# Mutating a minibinder against Streptomyces dihydrofolate reductase

The target is dihydrofolate reductase from Streptomyces.

Target sequence: MTFTATVFIGTSLDGCIARPDDDIEWLTSRGERAGDLGFFEFLGSVDAVVMGRNTYDKVIGFGEENWHYGDRHVGVLSTTLPEDTDPRVTVYRDMDSLVADLDERGIKHVYPDGGRLVQSFIGAGRVDAFIISVAPVLIGAGHRLFGELTEDVPLRLDSATDVGGGFAQLRYTVEK

Starting minibinder: MSFFPFDDEYWLKLLREFIAREAEKNGLDPTEALERIRSMDRREAMSYLDRIMRLLEELEKRR

Modelled complex:
Amino acid sequence: MTFTATVFIGTSLDGCIARPDDDIEWLTSRGERAGDLGFFEFLGSVDAVVMGRNTYDKVIGFGEENWHYGDRHVGVLSTTLPEDTDPRVTVYRDMDSLVADLDERGIKHVYPDGGRLVQSFIGAGRVDAFIISVAPVLIGAGHRLFGELTEDVPLRLDSATDVGGGFAQLRYTVEK
Amino acid sequence: MSFFPFDDEYWLKLLREFIAREAEKNGLDPTEALERIRSMDRREAMSYLDRIMRLLEELEKRR
Repeated sequence: MTFTATVFIGTSLDGCIARPDDDIEWLTSRGERAGDLGFFEFLGSVDAVVMGRNTYDKVIGFGEENWHYGDRHVGVLSTTLPEDTDPRVTVYRDMDSLVADLDERGIKHVYPDGGRLVQSFIGAGRVDAFIISVAPVLIGAGHRLFGELTEDVPLRLDSATDVGGGFAQLRYTVEK
Repeated sequence: MSFFPFDDEYWLKLLREFIAREAEKNGLDPTEALERIRSMDRREAMSYLDRIMRLLEELEKRR
């Protein structure tokens, strides 16, 4: 509506974003050969990052010196995280209040990070674009990027590019 | 989590390379930017990236 939301994420060829134990070494080790895969240019366009509780917990485990969101607004969509847990984030209890606050702040470009959060944005009809970097590996089991849908979500292919390191980068816009 | 969360040295190397390329592409001297980010941690480097991207955006508007 008032902001655009773009998913930027790496997957295995079989559609996983992490192993069942949340391990991503299969992705990051291969990413070192491929460079940043356009991540810094993408992040430079982002005004806000939104994540779920599980992603937030992993991020804070890295320590303060490893906070990599810079000056961006950071939101956590959670029914369990106390609102005063972290002065660097704003806690939202539901999608409607998140959207209302982002609109009030004048945020134009949102990056929803994490598979479950991405699925929530898709279910709410709030994803506008996907940038998917497909790693040259099958991992067989793991957390899927996409979940169940009640109806198909039509997409337009913007590009499909060999970006090095065996990665194919797919860019799609959601048809609305 | 994002695609590149965990290897500070490699992540900072990629960030430095990106900043240098963007500065050069826009006719700016990347040397000062590179010197500043050498000692930065990830959080500091991301804040610096934001300032550079805003500056480049302003230069684009003047065309």

Every structure and every change in binding here is a computer prediction, not a measurement.

## 1. M53E

M53E versus the incumbent, our best design so far: the predicted advantage goes to the incumbent. The binder's M53, in helix 3, only grazes target G44, yet with glutamate there the model cannot place the binder reliably. So light a contact hardly explains the result. The starting design stays.

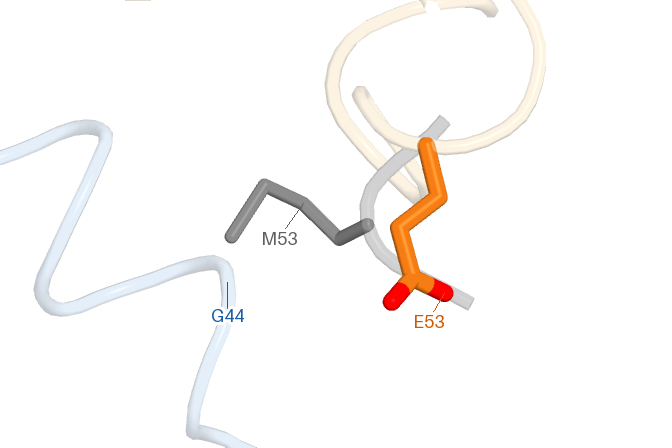
M53E near target G44, with the old side chain gray, the new one orange and target residues blue. These views use one predicted model apiece and draw its polar contacts as dashes; some don't hold up in repeat predictions, and the text doesn't count them.

## 2. D41E/R43L/M46Y

Predicted binding under D41E/R43L/M46Y is impaired. In the incumbent, loop residue D41 rests on target E65, R43 pairs backbones with E65 and leans on W67, and M46 sits against target L43 and H68. The variant has no dependable pose. A rigid tyrosine may fit poorly where flexible methionine lay, but any of the three could be responsible.

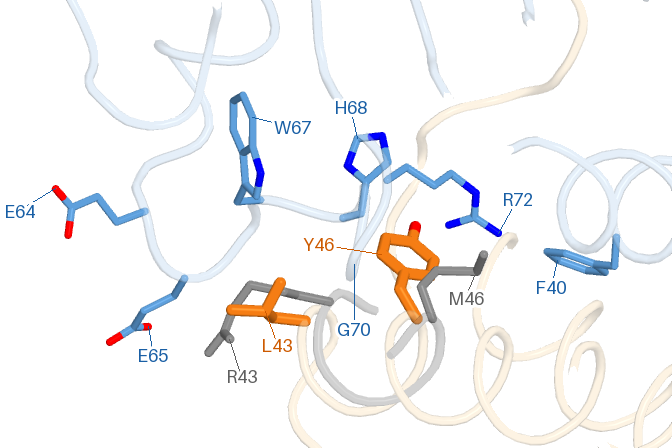
M46Y and R43L with target F40, E65, W67 and H68.

## 3. D7Y/F18I/S47Y

D7Y/F18I/S47Y comes out as affinity-lowering in the model, which leaves its placement uncertain. The binder's D7 has no lasting target contact, and S47 only brushes target G70 and D71. F18, in helix 1, lies against target F40 and E41, so losing its ring is the likeliest cause, though unproven.

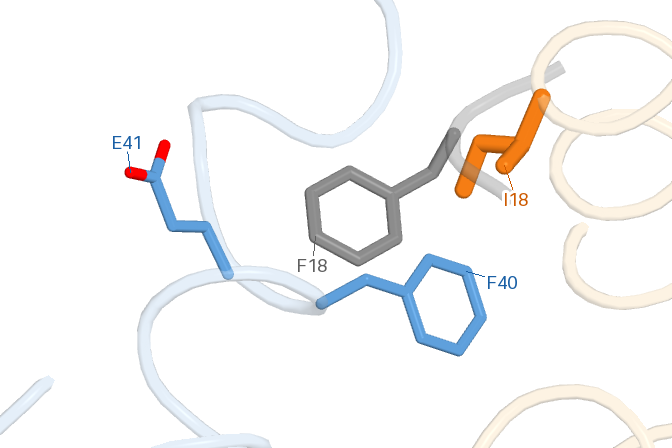
F18I beside target F40 and E41.

## 4. F18E/M46E

Adding F18E/M46E should make binding weaker, and no convincing complex emerges. Both mutations put negative charge where greasy binder side chains covered the target: F18 on F40 and E41, M46 on L43 and H68. Burying carboxylates is generally costly, and target E41 could also repel the new E18.

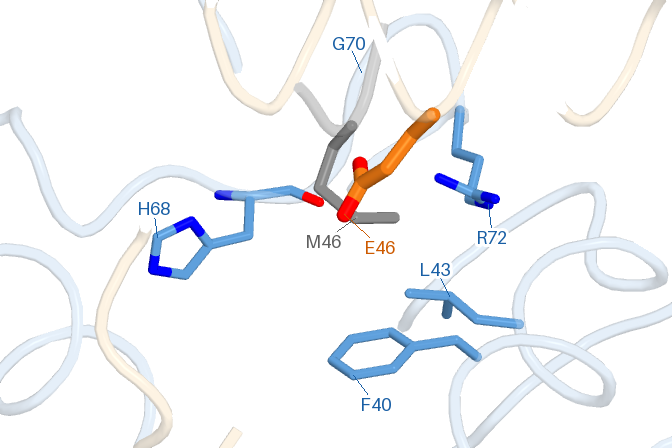
M46E with target F40, L43 and H68.

## 5. P5A

Checked in silico, P5A looks like a wash. The proline, in the binder's N-terminal loop, touches target I24 and T28, whereas alanine touches F62. Binder M1 picks up target I24 and L27, F4 picks up target L43, and F3 loses G10. The loop seems to trade one set of contacts for another, and the incumbent stays.

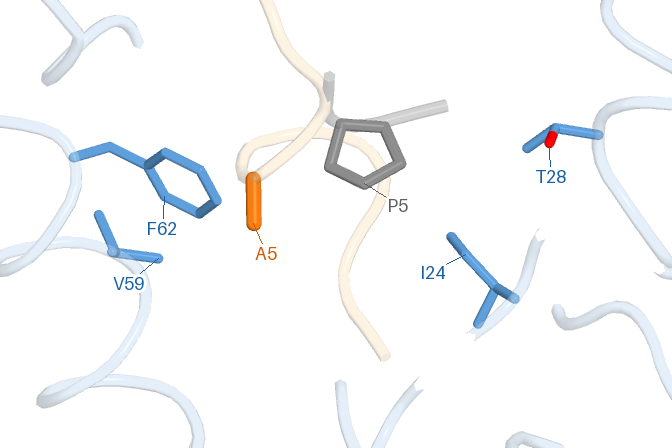
P5A with target I24, T28 and F62.

## 6. F4L/F6L

In the F4L/F6L variant, predicted binding is about as strong as in the incumbent. F4 lies on target D36, L37 and F39, while L4 settles on F39 and F40. Binder position 6, previously without a steady partner, now reaches target F62. Leucine appears adequate for this aromatic surface, but the pair is not kept.

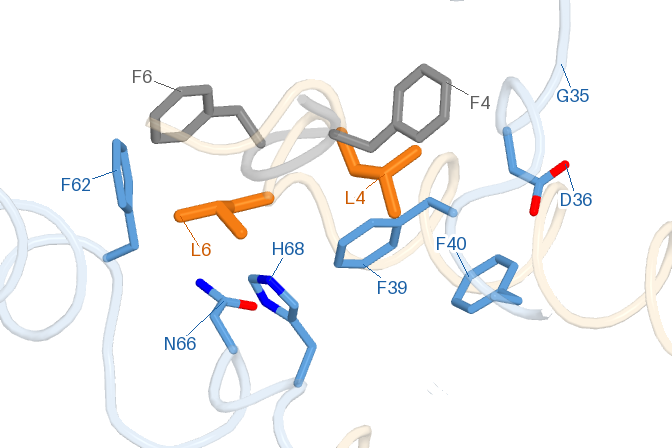
F4L and F6L with target D36, F39, F40 and F62.

## 7. S2N/F18N

S2N/F18N versus the incumbent: the model favors the incumbent and cannot settle on a pose for the variant. Binder S2 hydrogen-bonds to target D113 through its backbone, which asparagine could also do in principle. That points tentatively to F18N, a small polar replacement for the ring covering target F40.

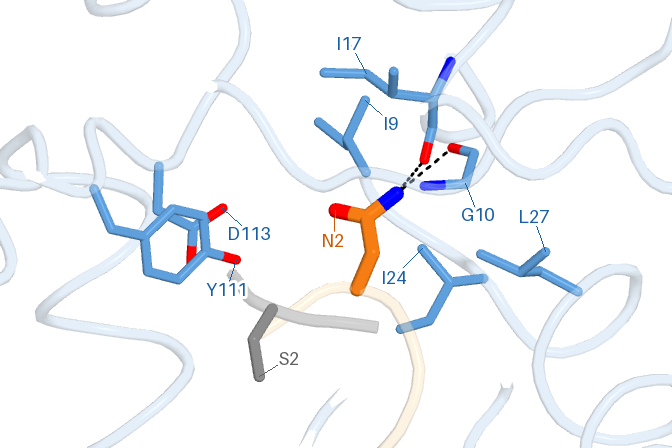
S2N with target I9, G10, Y111 and D113.

## 8. M1Q/M46F

Binding under M1Q/M46F is predicted to suffer, with no trustworthy pose. Binder M1 only skims the target, including F62, Y69 and D113, while M46 nestles against target L43 and H68. Phenylalanine keeps position 46 hydrophobic, so if that mutation is the culprit, shape probably matters too.

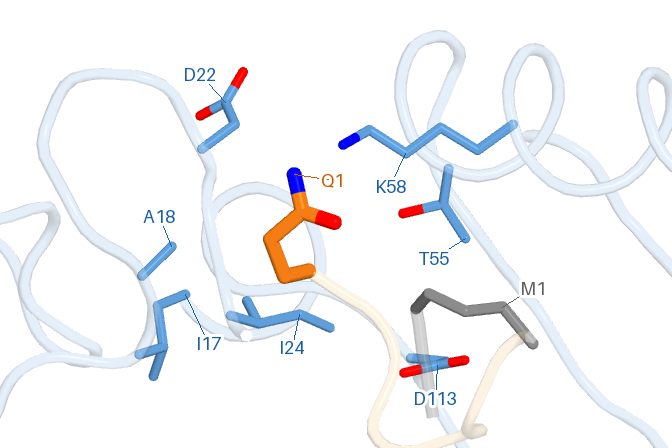
M1Q with target I24, T55, K58 and D113.

## 9. D8E/R43L

The model rates D8E/R43L as affinity-lowering and cannot dock it with confidence. D8E is a conservative change at a binder position that scarcely reaches target N66. R43L is more suspect: leucine could keep the backbone bond to target E65, but lacks arginine's reach along W67 and its positive charge beside an acidic loop.

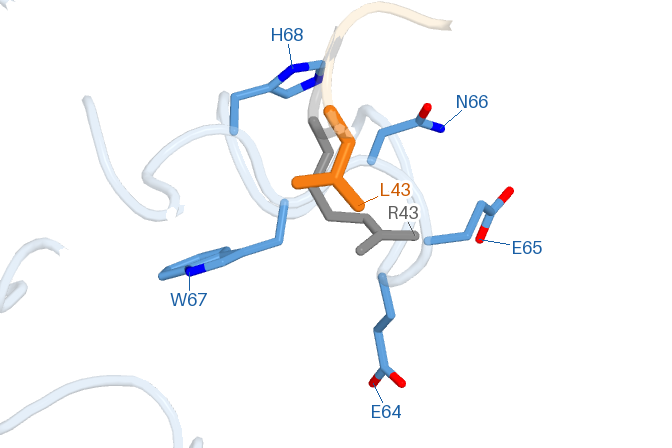
R43L with target E64, E65 and W67.

## 10. F4S

F4S is expected to weaken binding. The binder's F4 covers target D36, L37 and F39, and with serine the complex becomes uncertain. Since leucine was tolerated in design 6, this position seems to need hydrophobic bulk, though not necessarily a ring.

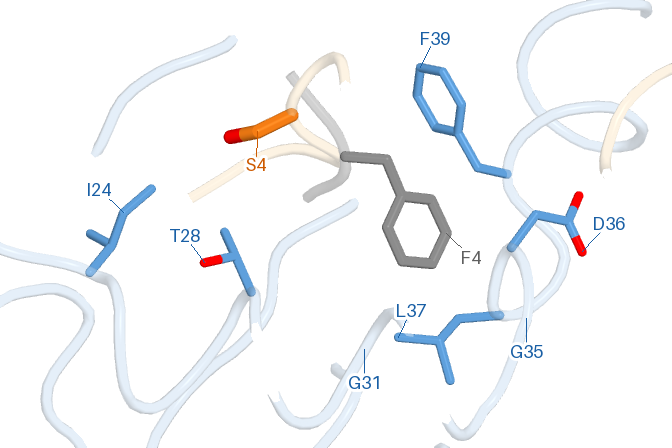
F4S with target D36, L37 and F39.

## 11. L49Y

Run through the model, L49Y looks like an upgrade. Leucine, in helix 3, hardly reaches target F40. Tyrosine packs against target F40, L43 and G44 and hydrogen-bonds to the backbone of F40 and G44, although binder L14 loses its touch on F40. The longer ring probably fills spare room while its hydroxyl finds polar partners. This becomes the incumbent.

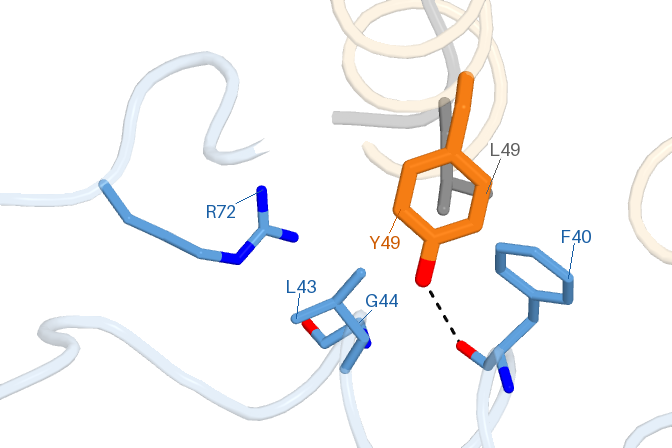
L49Y with target F40, L43 and G44.

## 12. S2R/L14W

With S2R/L14W, predicted binding is far weaker than in the incumbent, and no reliable pose remains. Binder S2 bonds through its backbone to target D113, and L14, in helix 1, lies against target G35 and D36. Both replacements are much larger, so crowding at either site is plausible.

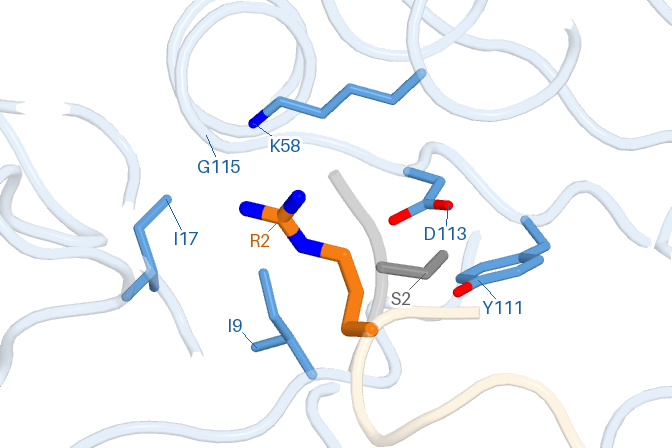
S2R with target K58, Y111 and D113.

## 13. F3L/W11I/D50Q

F3L/W11I/D50Q versus the incumbent: a large predicted advantage to the incumbent. Binder F3 sits among target I9, G10, L27 and L37, and W11 rests on target F40. D50 forms a salt bridge with target R72 and a hydrogen bond to the D71 backbone. Shrinking two rings and removing that charge leaves the pose unresolved, and the blame cannot be divided.

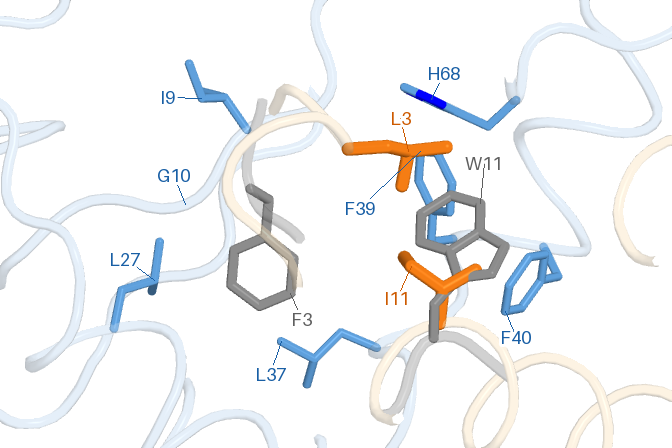
F3L and W11I, laid onto the earlier design's pose, with target L27, L37, F40 and H68.

## 14. S2M/D41N/R42I

Predicted binding under S2M/D41N/R42I is improved. Binder position 2 trades its backbone bond to target D113 for methionine packing on Y69. N41 rests on target E65, which aspartate only grazed, perhaps because the like charge is gone. I42 keeps arginine's contact with target H68 and adds N66 and a backbone-to-backbone bond with E65. No mutation can be credited alone, and all three carry forward.

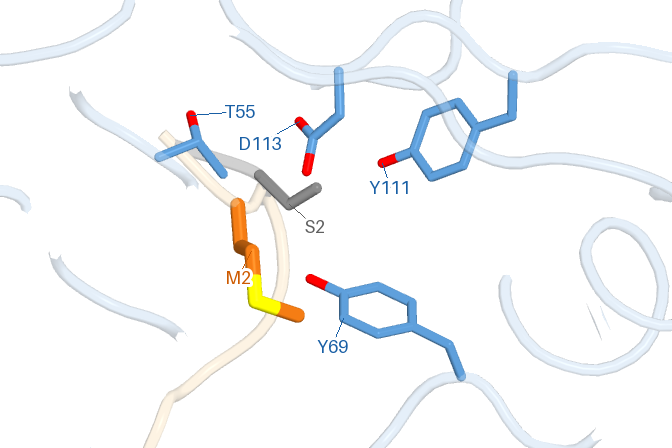
S2M with target Y69, Y111 and D113.

## 15. L15F/R43I

L15F/R43I is predicted to be strongly affinity-lowering. Binder F15 touches target F40, as leucine did. I43 still touches target E65 but loses arginine's backbone bond to it and the contact with W67. Binder N41 and I42 also lose their packing and backbone bond, respectively, with E65. A loosened grip on this target loop probably outweighs small packing gains elsewhere, though L15F may contribute.

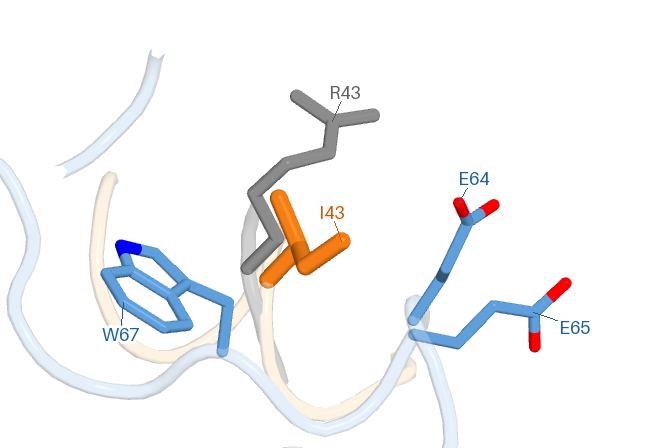
R43I with target E64, E65 and W67.

## 16. F4L/F18M

Adding F4L/F18M should make binding much weaker, and the binder's placement becomes doubtful. In the incumbent, F4 contacts target D36 and F39, and F18 contacts F40 and E41. F4L was tolerated in design 6, so suspicion falls on methionine as a stand-in for the flat ring of F18.

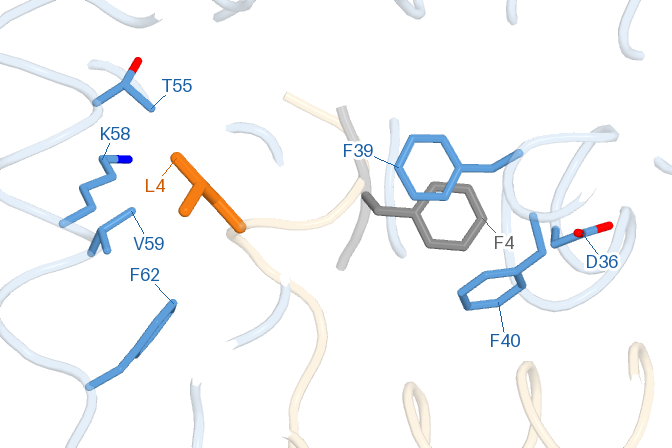
F4L, laid onto the earlier design's pose, with target D36, F39 and F40.

## 17. F4L/Y10A

In silico, F4L/Y10A looks like an upgrade. Binder position 4 shifts from target D36 and F39 to F39 and F40, a more hydrophobic pairing. In helix 1, A10 still touches target E32 but gives up tyrosine's hydrogen bonds to the G31 and E32 backbone. Those bonds appear dispensable, although the contacts don't show which mutation brings the gain. Both join the incumbent.

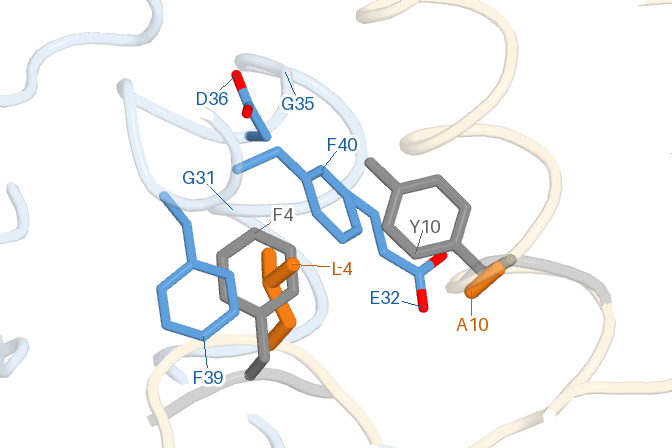
F4L and Y10A with target G31, E32, F39 and F40.

## 18. F18Y

In the F18Y variant, modelled binding is weaker than in the incumbent. Tyrosine touches the same target residues, F40 and E41, while binder A10 loses contact with target E32. The extra hydroxyl may be awkward to accommodate, but the contacts offer little explanation. F18 stays.

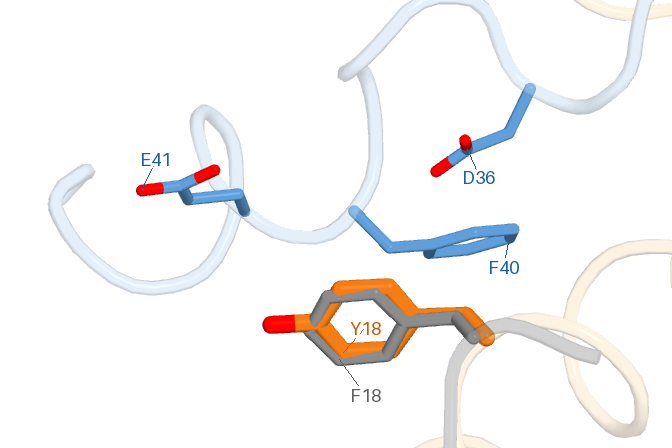
F18Y with target D36, F40 and E41.

## What the predictions favor

The best design is number 17, carrying S2M/F4L/Y10A/D41N/R42I/L49Y. It has a confidently modelled interface and is predicted to bind far better than the start.

Final sequence: MMFLPFDDEAWLKLLREFIAREAEKNGLDPTEALERIRSMNIREAMSYYDRIMRLLEELEKRR

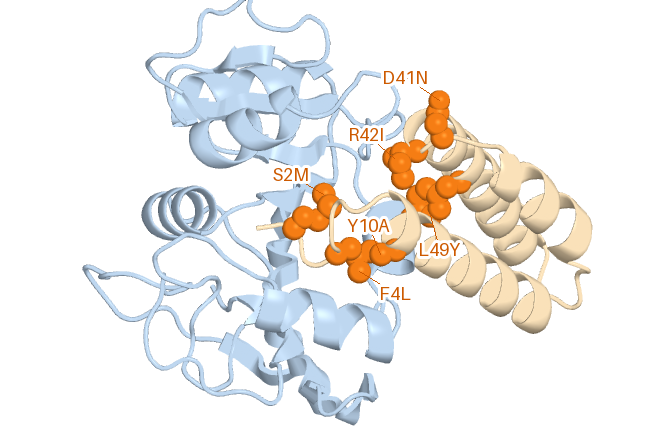
The final complex, with the target pale blue, the binder pale orange and side chains that differ from the start as orange spheres.

The predictions favor hydrophobic cover around target F39 and F40, supplied by binder L4, W11, L15, F18, M46 and Y49. Tyrosine at 49, which adds hydrogen bonds to the target backbone, is the one gain traced to a single mutation. Position 4 accepts leucine or phenylalanine but not serine. Phenylalanine at 18 and methionine at 46 look worth keeping, since every design replacing either fares worse, although only F18Y was tried alone.

At the N-terminus, the favored design puts M2 on target Y69 and F3 on F8, L27 and L37. On the target's acidic loop, it uses neutral N41 beside E65, with I42 and R43 bonding to the E65 backbone. Further along helix 3, D50 and R54 form salt bridges with target R72 and D71, respectively.

The predictions argue against glutamate at binder position 53. More tentatively, because these come from combined mutations, they discourage acidic residues at 18 and 46, branched hydrophobic replacements for R43, enlarging L14, and stripping the rings of F3 and W11 along with the charge of D50.